The target was a thioredoxin from Pseudonocardia.

Target sequence: MARTRIRELVVVHDARCATCSRIAQELPGCVTVRVRARSCREPRLAEIYPNLPADVAGCWVPAVGVVRTDGQVRWWPGMRGVLGIAPVLRPGSLPVAVRLLREAVAARR

Starting antibody Fv, with heavy (HC) and light (LC) chains each numbered sequentially: VH: QVQLVQSGAEVKKPGASVKVSCKASGYISVFRPTHWVRQAPGQGLEWIGEFILVIGYSNYNEKFKSKATMTVDTSTNTAYMELSSLRSEDTAVYYCASSPVNLGSVALDYWGQGTLVTVSS VL: DIQMTQSPSSLSASVGDRVTITCSASSSLYDVYWYQQKPGKAPKLLIYDTSNLESGVPSRFSGSGSGTDYTFTISSLQPEDIATYYCQQDSANSLTFGQGTKVEIK

Co-folded model of the target and the binder:
């Protein structure tokens, strides 16, 4: 069924990096659904998101999580995050969304 | 409606290179990922990699990182895959394929007709 | 990497039979995709996102499953369904196909 609705996006980023954190601040303006920001530094993140990829949980790479209306989260690590954003992207916001994602990926430790 | 038309069959010697083209006819979106997939004679499908033009992103199957290079020429709407240092094990049909226009799916809904690359001494 | 094990590797069935193909993954997947490939032709997408029929695909084809175990079913096999069928995953930031299942009419 192509009608599974996207409830919200989750962005996992390194909150200790100001450049990495810009996506959390600015992505909500680029998309049509709510954006929840999470830090890979949160001690209970894997309990909240049991299917979070290990390299995202370890702060090696940021990720976009697509939360479906059934509660399932699909993770798009790194630059593939654009695939997670695209279905909910506001018209004209692609350049900003891509820049935000590139900045978050490039700032990884 | 999208059609992917690939270049013709190639016969190469071991150690040579080959460049396979994949031209989209009809509507094409710069947001659609282009994928390359190979199939050795009598064998299954093996994913080589993906390229997303709008962000300049390539992601290779680790097995092919030193073998394949994917590029796109936007002026002709043509994707290319170059295979280097060919060996007999690289004999296969090489397909290009694409994902849906909305970039939120990795289903391969359009496929080229395939390009046979034969590597023989 | 996620390994995909398709079963059976081949089968032979009569016209009208129900055919079931399974795909098992080494770790949990988000979704599975099913392709039909006839000899000398490119693969054709039949099922996307586990259970959705691609446009123009006959309703005798269906998909289901979750986690590590996925099923593809042809409810009433037809002569034109002779082909090799592949499952595919994309959950590990890469695409992996099953080994394929060759379906023949006896």

All structures were computed, and every effect on binding is a prediction rather than a measurement.

The first variant combined HC Asn102→Phe and Gly104→Phe in CDR-H3 with LC Glu54→Gln in CDR-L2. Asn102 had grazed target Pro87, Gly104 had grazed Trp76, Leu83 and Pro87, and Glu54 had no stable contact. Predicted binding was improved, and this became the baseline. Phe102 packed against target Pro87, while Phe104 lay against Thr4, Val66 and Arg68 and hydrogen-bonded to Arg74 through its backbone. Gln54 reached Met1. Added buried surface probably helped, although no substitution was isolated.

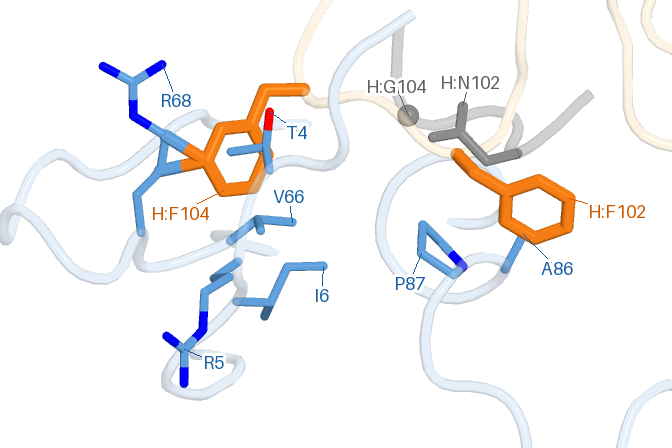
HC Gly104→Phe and Asn102→Phe near target Thr4, Val66, Arg68 and Pro87, with old side chains gray, new ones orange and target residues blue. Throughout, dashed lines are the polar contacts of just the one model drawn; the text follows the consensus of the predictions, so the two can differ.

HC Ile52→Leu and Pro100→Ala were tested with LC Asp90→Glu. The original residues contacted target Leu83, Met1 and Arg74, respectively, the last through a salt bridge. Predicted affinity fell sharply. Leu52 retained Leu83, Ala100 lost Met1, and Glu90 paired with both Arg74 and Arg80 but lost a backbone hydrogen bond to Arg74. The extra salt bridge evidently could not offset the other changes.

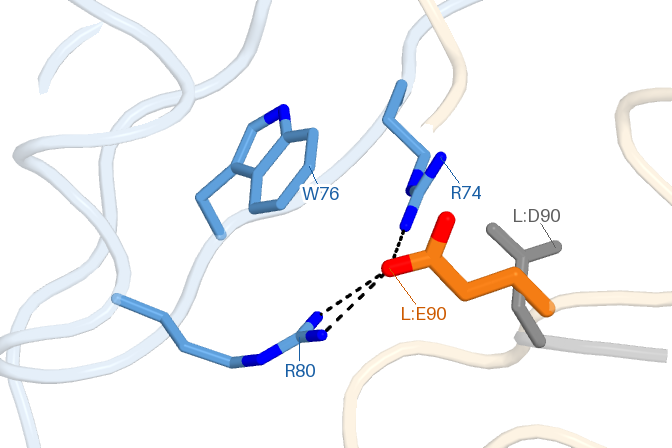
LC Asp90→Glu beside target Arg74, Trp76 and Arg80.

HC Ile55→Gln was paired with LC Tyr48→Lys. Ile55, in CDR-H2, sat against the target's helical residues Met79, Val82 and Val98, and framework Tyr48 contacted Met1 and Ala2. The variant was predicted to bind much worse, and no reliable complex was obtained. A polar amide may suit this hydrophobic patch poorly, but the lysine could also have been responsible.

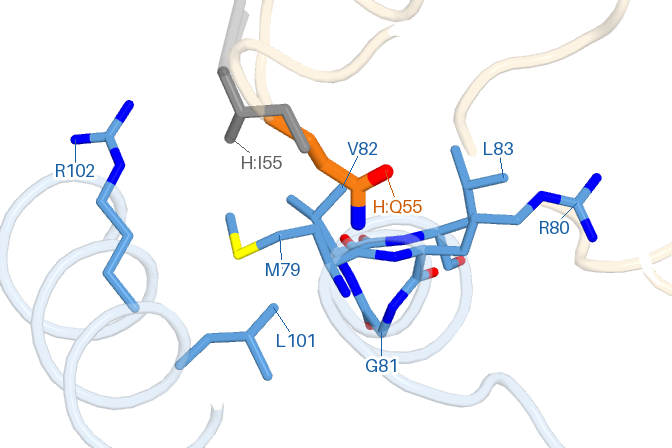
HC Ile55→Gln, laid onto the baseline pose, near target Met79, Val82 and Arg102.

HC Ile55→Thr revisited that patch, together with Ser94→Arg at an LC position lacking stable contacts. Predicted binding was greatly reduced. Thr55 kept the same neighbors and the backbone hydrogen bond to target Arg102, and Arg94 found no partner, so the contacts offered little explanation. A hydroxyl among nonpolar groups, or added positive charge near an arginine-rich target, may have been costly.

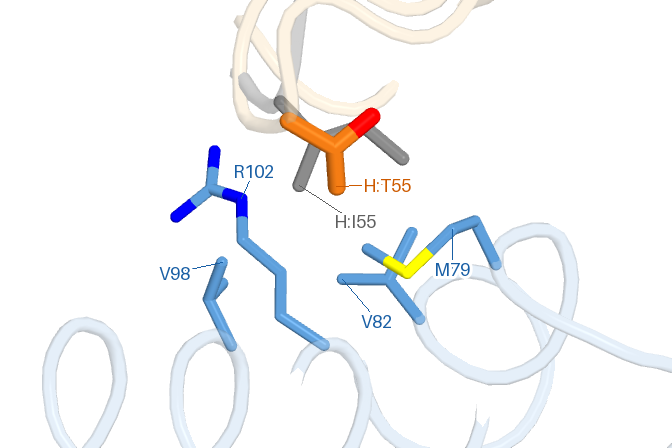
HC Ile55→Thr with target Met79, Val82, Val98 and Arg102.

Another variant carried HC Val54→Tyr and LC Tyr30→Arg. Val54 touched target Val82 and Leu94, while Tyr30, in CDR-L1, lay against Arg74 and hydrogen-bonded to the Trp75 backbone. Predicted affinity decreased steeply, and the binding mode was uncertain. Crowding by the larger Tyr54 and repulsion between Arg30 and target Arg74 were both plausible.

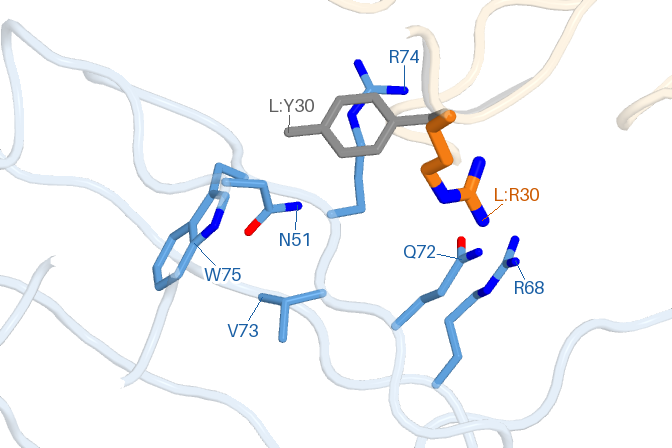
LC Tyr30→Arg, laid onto the baseline pose, near target Arg68, Arg74 and Trp75.

HC Glu50→Asp shortened the acid that formed a salt bridge with target Arg80, and LC Tyr48→Asn replaced the ring touching Met1 and Ala2. The pair was predicted to be deleterious. Asp50 preserved the bridge, but Asn48 made no lasting contact, and HC Pro100 and Asp109 also lost Met1. Either looser N-terminal packing or poorer salt-bridge geometry could have contributed.

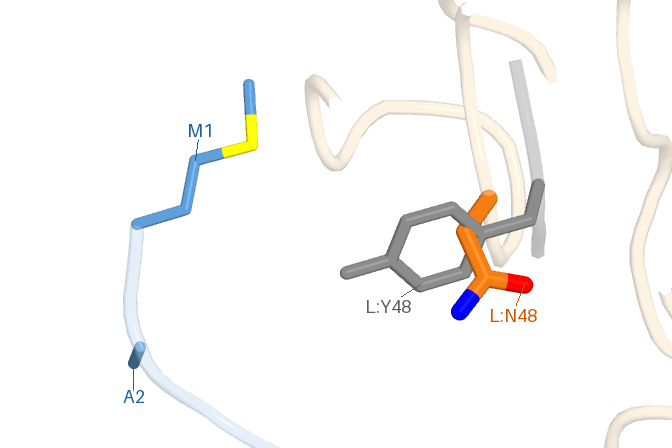
LC Tyr48→Asn beside target Met1 and Ala2.

HC Ser105→Thr was combined with LC Asn93→Ser. Ser105 only brushed target Arg74, whereas Asn93, in CDR-L3, packed against and hydrogen-bonded to Arg80. Predicted affinity fell. Thr105 remained marginal, and Ser93 scarcely reached Arg80, suggesting that serine was too short to contribute there.

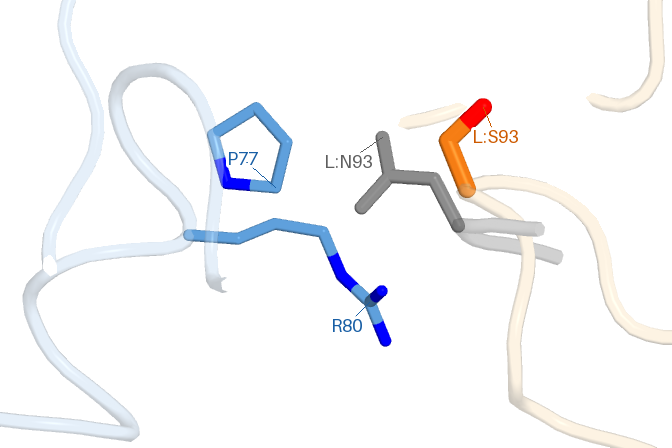
LC Asn93→Ser near target Pro77 and Arg80.

HC Phe31→Ala and LC Tyr30→His altered two aromatic residues. Phe31, in CDR-H1, rested on target Ala86 and Leu94, and Tyr30 engaged Arg74 and Trp75. This variant was predicted to bind worse. Ala31 lost both contacts. His30 still touched Arg74 and Trp75, but hydrogen-bonded to Asn51 instead of the Trp75 backbone. Lost hydrophobic burial and the exchanged bond were both possible causes.

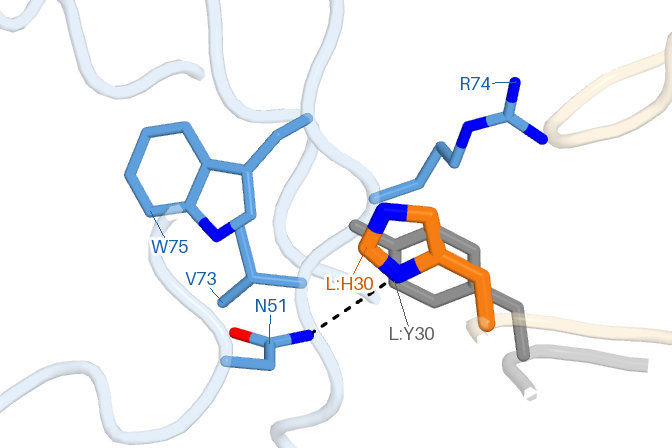
LC Tyr30→His with target Asn51, Arg74 and Trp75.

HC Ile55→Val, facing target Met79, Val82 and Val98, was tested with HC Val106→Ile, facing Trp76. Predicted affinity increased, and both substitutions entered the baseline. Each residue kept its partners, and HC Ile52 gained contact with target Arg80. Valine resembles threonine in shape, so its tolerance suggested a preference for nonpolar side chains at HC 55, although the gain could have come from Ile106. HC Pro100, HC Asp109 and LC Tyr48 all lost target Met1, implying that these contacts were dispensable.

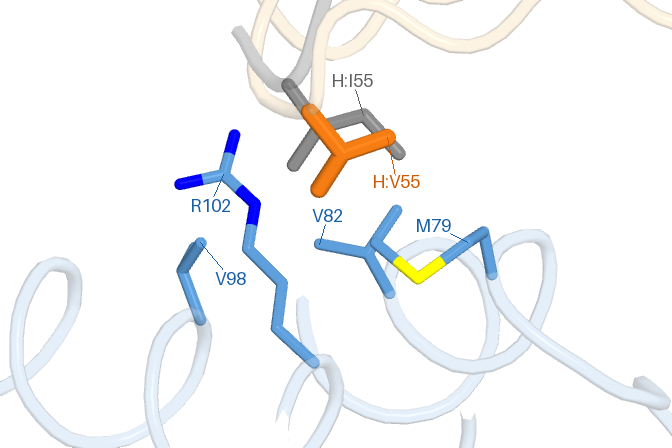
HC Ile55→Val with target Met79, Val82, Val98 and Arg102.

HC Glu50→Ile removed the acid paired with target Arg80, and LC Tyr30→Phe removed the hydroxyl of the residue bonded to the Trp75 backbone. Predicted binding was severely reduced, and the complex could not be modeled with confidence. Neither replacement could make its predecessor's polar interaction, which may have left target groups without partners.

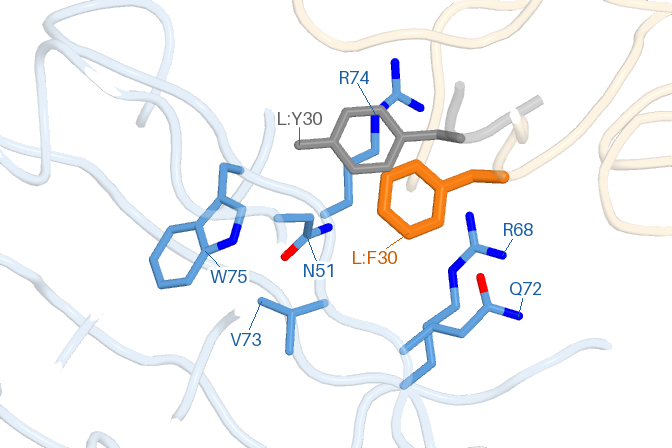
LC Tyr30→Phe near target Arg68, Arg74 and Trp75.

HC Glu50→Gln neutralized the partner of target Arg80 and was accompanied by LC Tyr48→Asn, at a position now without stable contacts. The combination was predicted to be strongly deleterious. Gln50 hardly touched Arg80, and Asn48 remained unengaged. The loss exceeded that seen with aspartate and the same LC substitution, albeit on an earlier baseline, pointing to the importance of negative charge at HC 50.

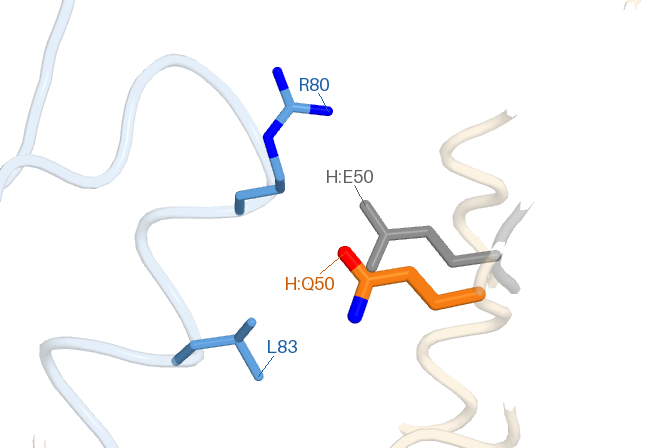
HC Glu50→Gln near target Arg80 and Leu83.

HC Val101→Ile enlarged a CDR-H3 residue that lightly touched target Leu83 and Ala86. Predicted binding was essentially unchanged, and valine was retained. Ile101 merely grazed Pro87, so the extra carbon apparently buried little surface.

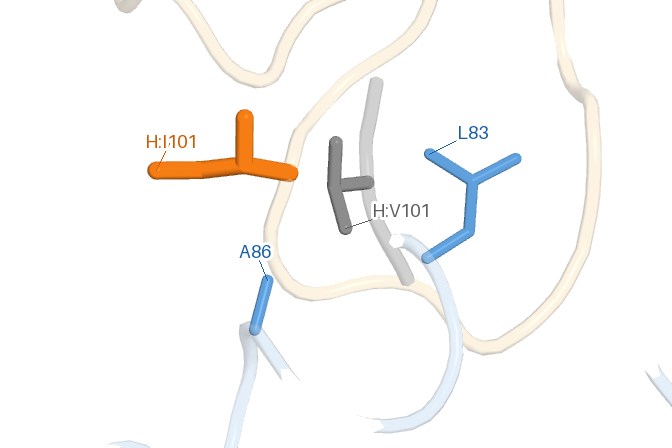
HC Val101→Ile near target Leu83 and Ala86.

HC Phe104→Leu was paired with LC Asp90→Ser. Phe104 lay against target Arg68 and Arg74, both on strands, and Asp90 formed a salt bridge with Arg74. Predicted affinity dropped markedly. Leu104 shifted toward Thr4, Ile6 and Val66, while Ser90 kept only a backbone hydrogen bond to Arg74. Aromatic rings and carboxylates both complement arginine, and removing them together probably weakened this site.

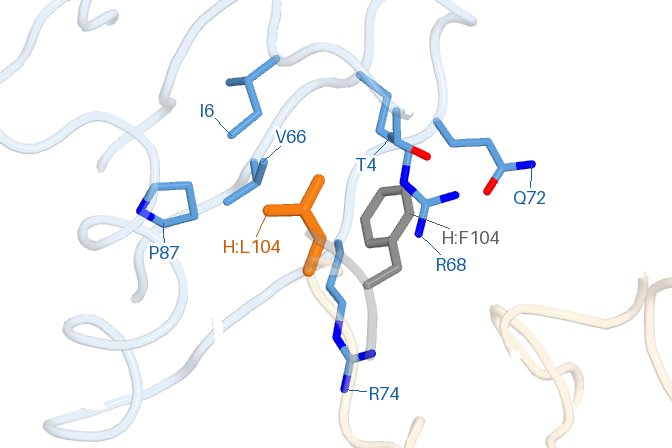
HC Phe104→Leu among target Thr4, Ile6, Val66, Arg68 and Arg74.

HC Phe102→Met and Leu103→Val were combined with LC Asp90→Tyr. Phe102 had no persistent contact in this baseline, Leu103 touched target Arg5, Ile6 and Pro87, and Asp90 paired with Arg74. The variant was predicted to bind far worse. Met102 reached target Met1 and Arg3, Val103 contacted Thr4, Ile6, Val66 and Pro87, and Tyr90 touched Trp76. However, the Arg74 salt bridge and the backbone hydrogen bond from HC Phe104 disappeared, and the new packing apparently did not compensate.

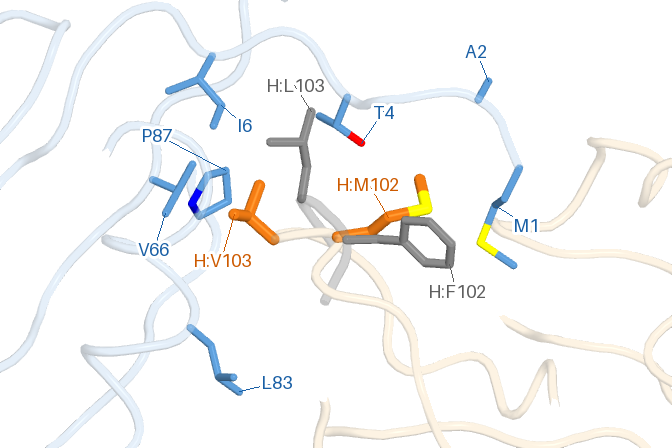
HC Leu103→Val and Phe102→Met near target Met1, Thr4, Ile6, Val66 and Pro87.

LC Asn93→Tyr alone replaced the amide that hydrogen-bonded to target Arg80. Predicted affinity rose, and the substitution was kept. Tyr93 packed against target Pro53 and Pro77 and hydrogen-bonded to Asp55, while HC Phe102 settled against Met1, Ala2 and Arg3. Prolines pack well against aromatic rings, and tyrosine's reach probably provided contacts unavailable to asparagine or serine, outweighing the loss of backbone hydrogen bonds to Arg74 elsewhere.

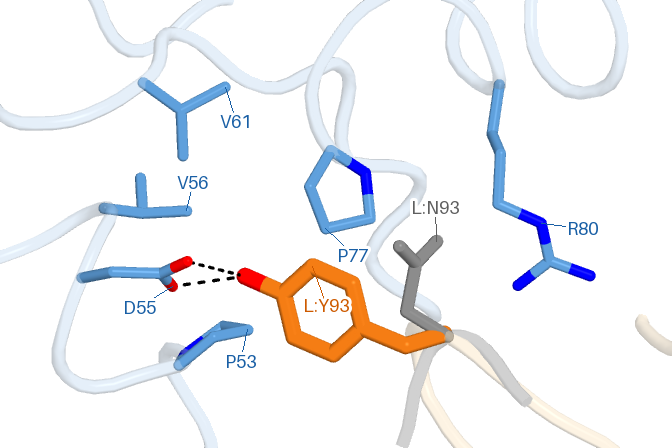
LC Asn93→Tyr with target Pro53, Asp55, Pro77 and Arg80.

That variant was the best overall, with a confidently modeled interface and predicted binding greatly improved over the starting Fv. It carried HC Ile55→Val, Asn102→Phe, Gly104→Phe and Val106→Ile, and LC Glu54→Gln and Asn93→Tyr.

Final sequence: VH: QVQLVQSGAEVKKPGASVKVSCKASGYISVFRPTHWVRQAPGQGLEWIGEFILVVGYSNYNEKFKSKATMTVDTSTNTAYMELSSLRSEDTAVYYCASSPVFLFSIALDYWGQGTLVTVSS VL: DIQMTQSPSSLSASVGDRVTITCSASSSLYDVYWYQQKPGKAPKLLIYDTSNLQSGVPSRFSGSGSGTDYTFTISSLQPEDIATYYCQQDSAYSLTFGQGTKVEIK

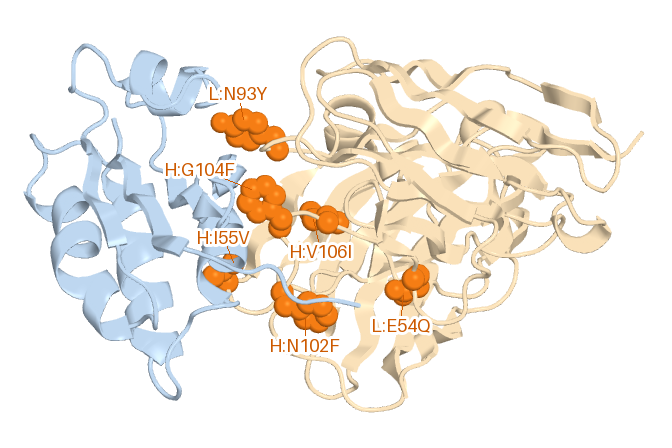
The final complex, with the target pale blue, the binder pale orange and substituted side chains as orange spheres.

Overall, the predictions favored acids opposite the target's arginines: HC Glu50 for Arg80, LC Asp90 for Arg74 and, although it was never varied, LC Asp31 for Arg68. They favored nonpolar residues against the helices, with HC Phe31 on Ala86 and Leu94 and compact HC Val54 and Val55 around Met79, Val82, Leu94 and Val98. Aromatic rings suited the strands and adjoining loops, namely HC Phe104 across Val66, Arg68 and Arg74, HC Phe102 at the N-terminus, LC Tyr30 at Arg74 and Trp75, and LC Tyr93 at Pro53, Asp55 and Pro77. HC Ile106 supplied aliphatic packing against Trp76.

The predictions disfavored neutralizing or resizing the acids at HC 50 and LC 90, placing polar residues at HC 55, replacing LC Tyr30, shrinking HC Phe31 or Phe104, and adding positive charge. Because most substitutions were tested in combination, these preferences remained inferences, and LC Asn93→Tyr was the only predicted gain traced to a single change.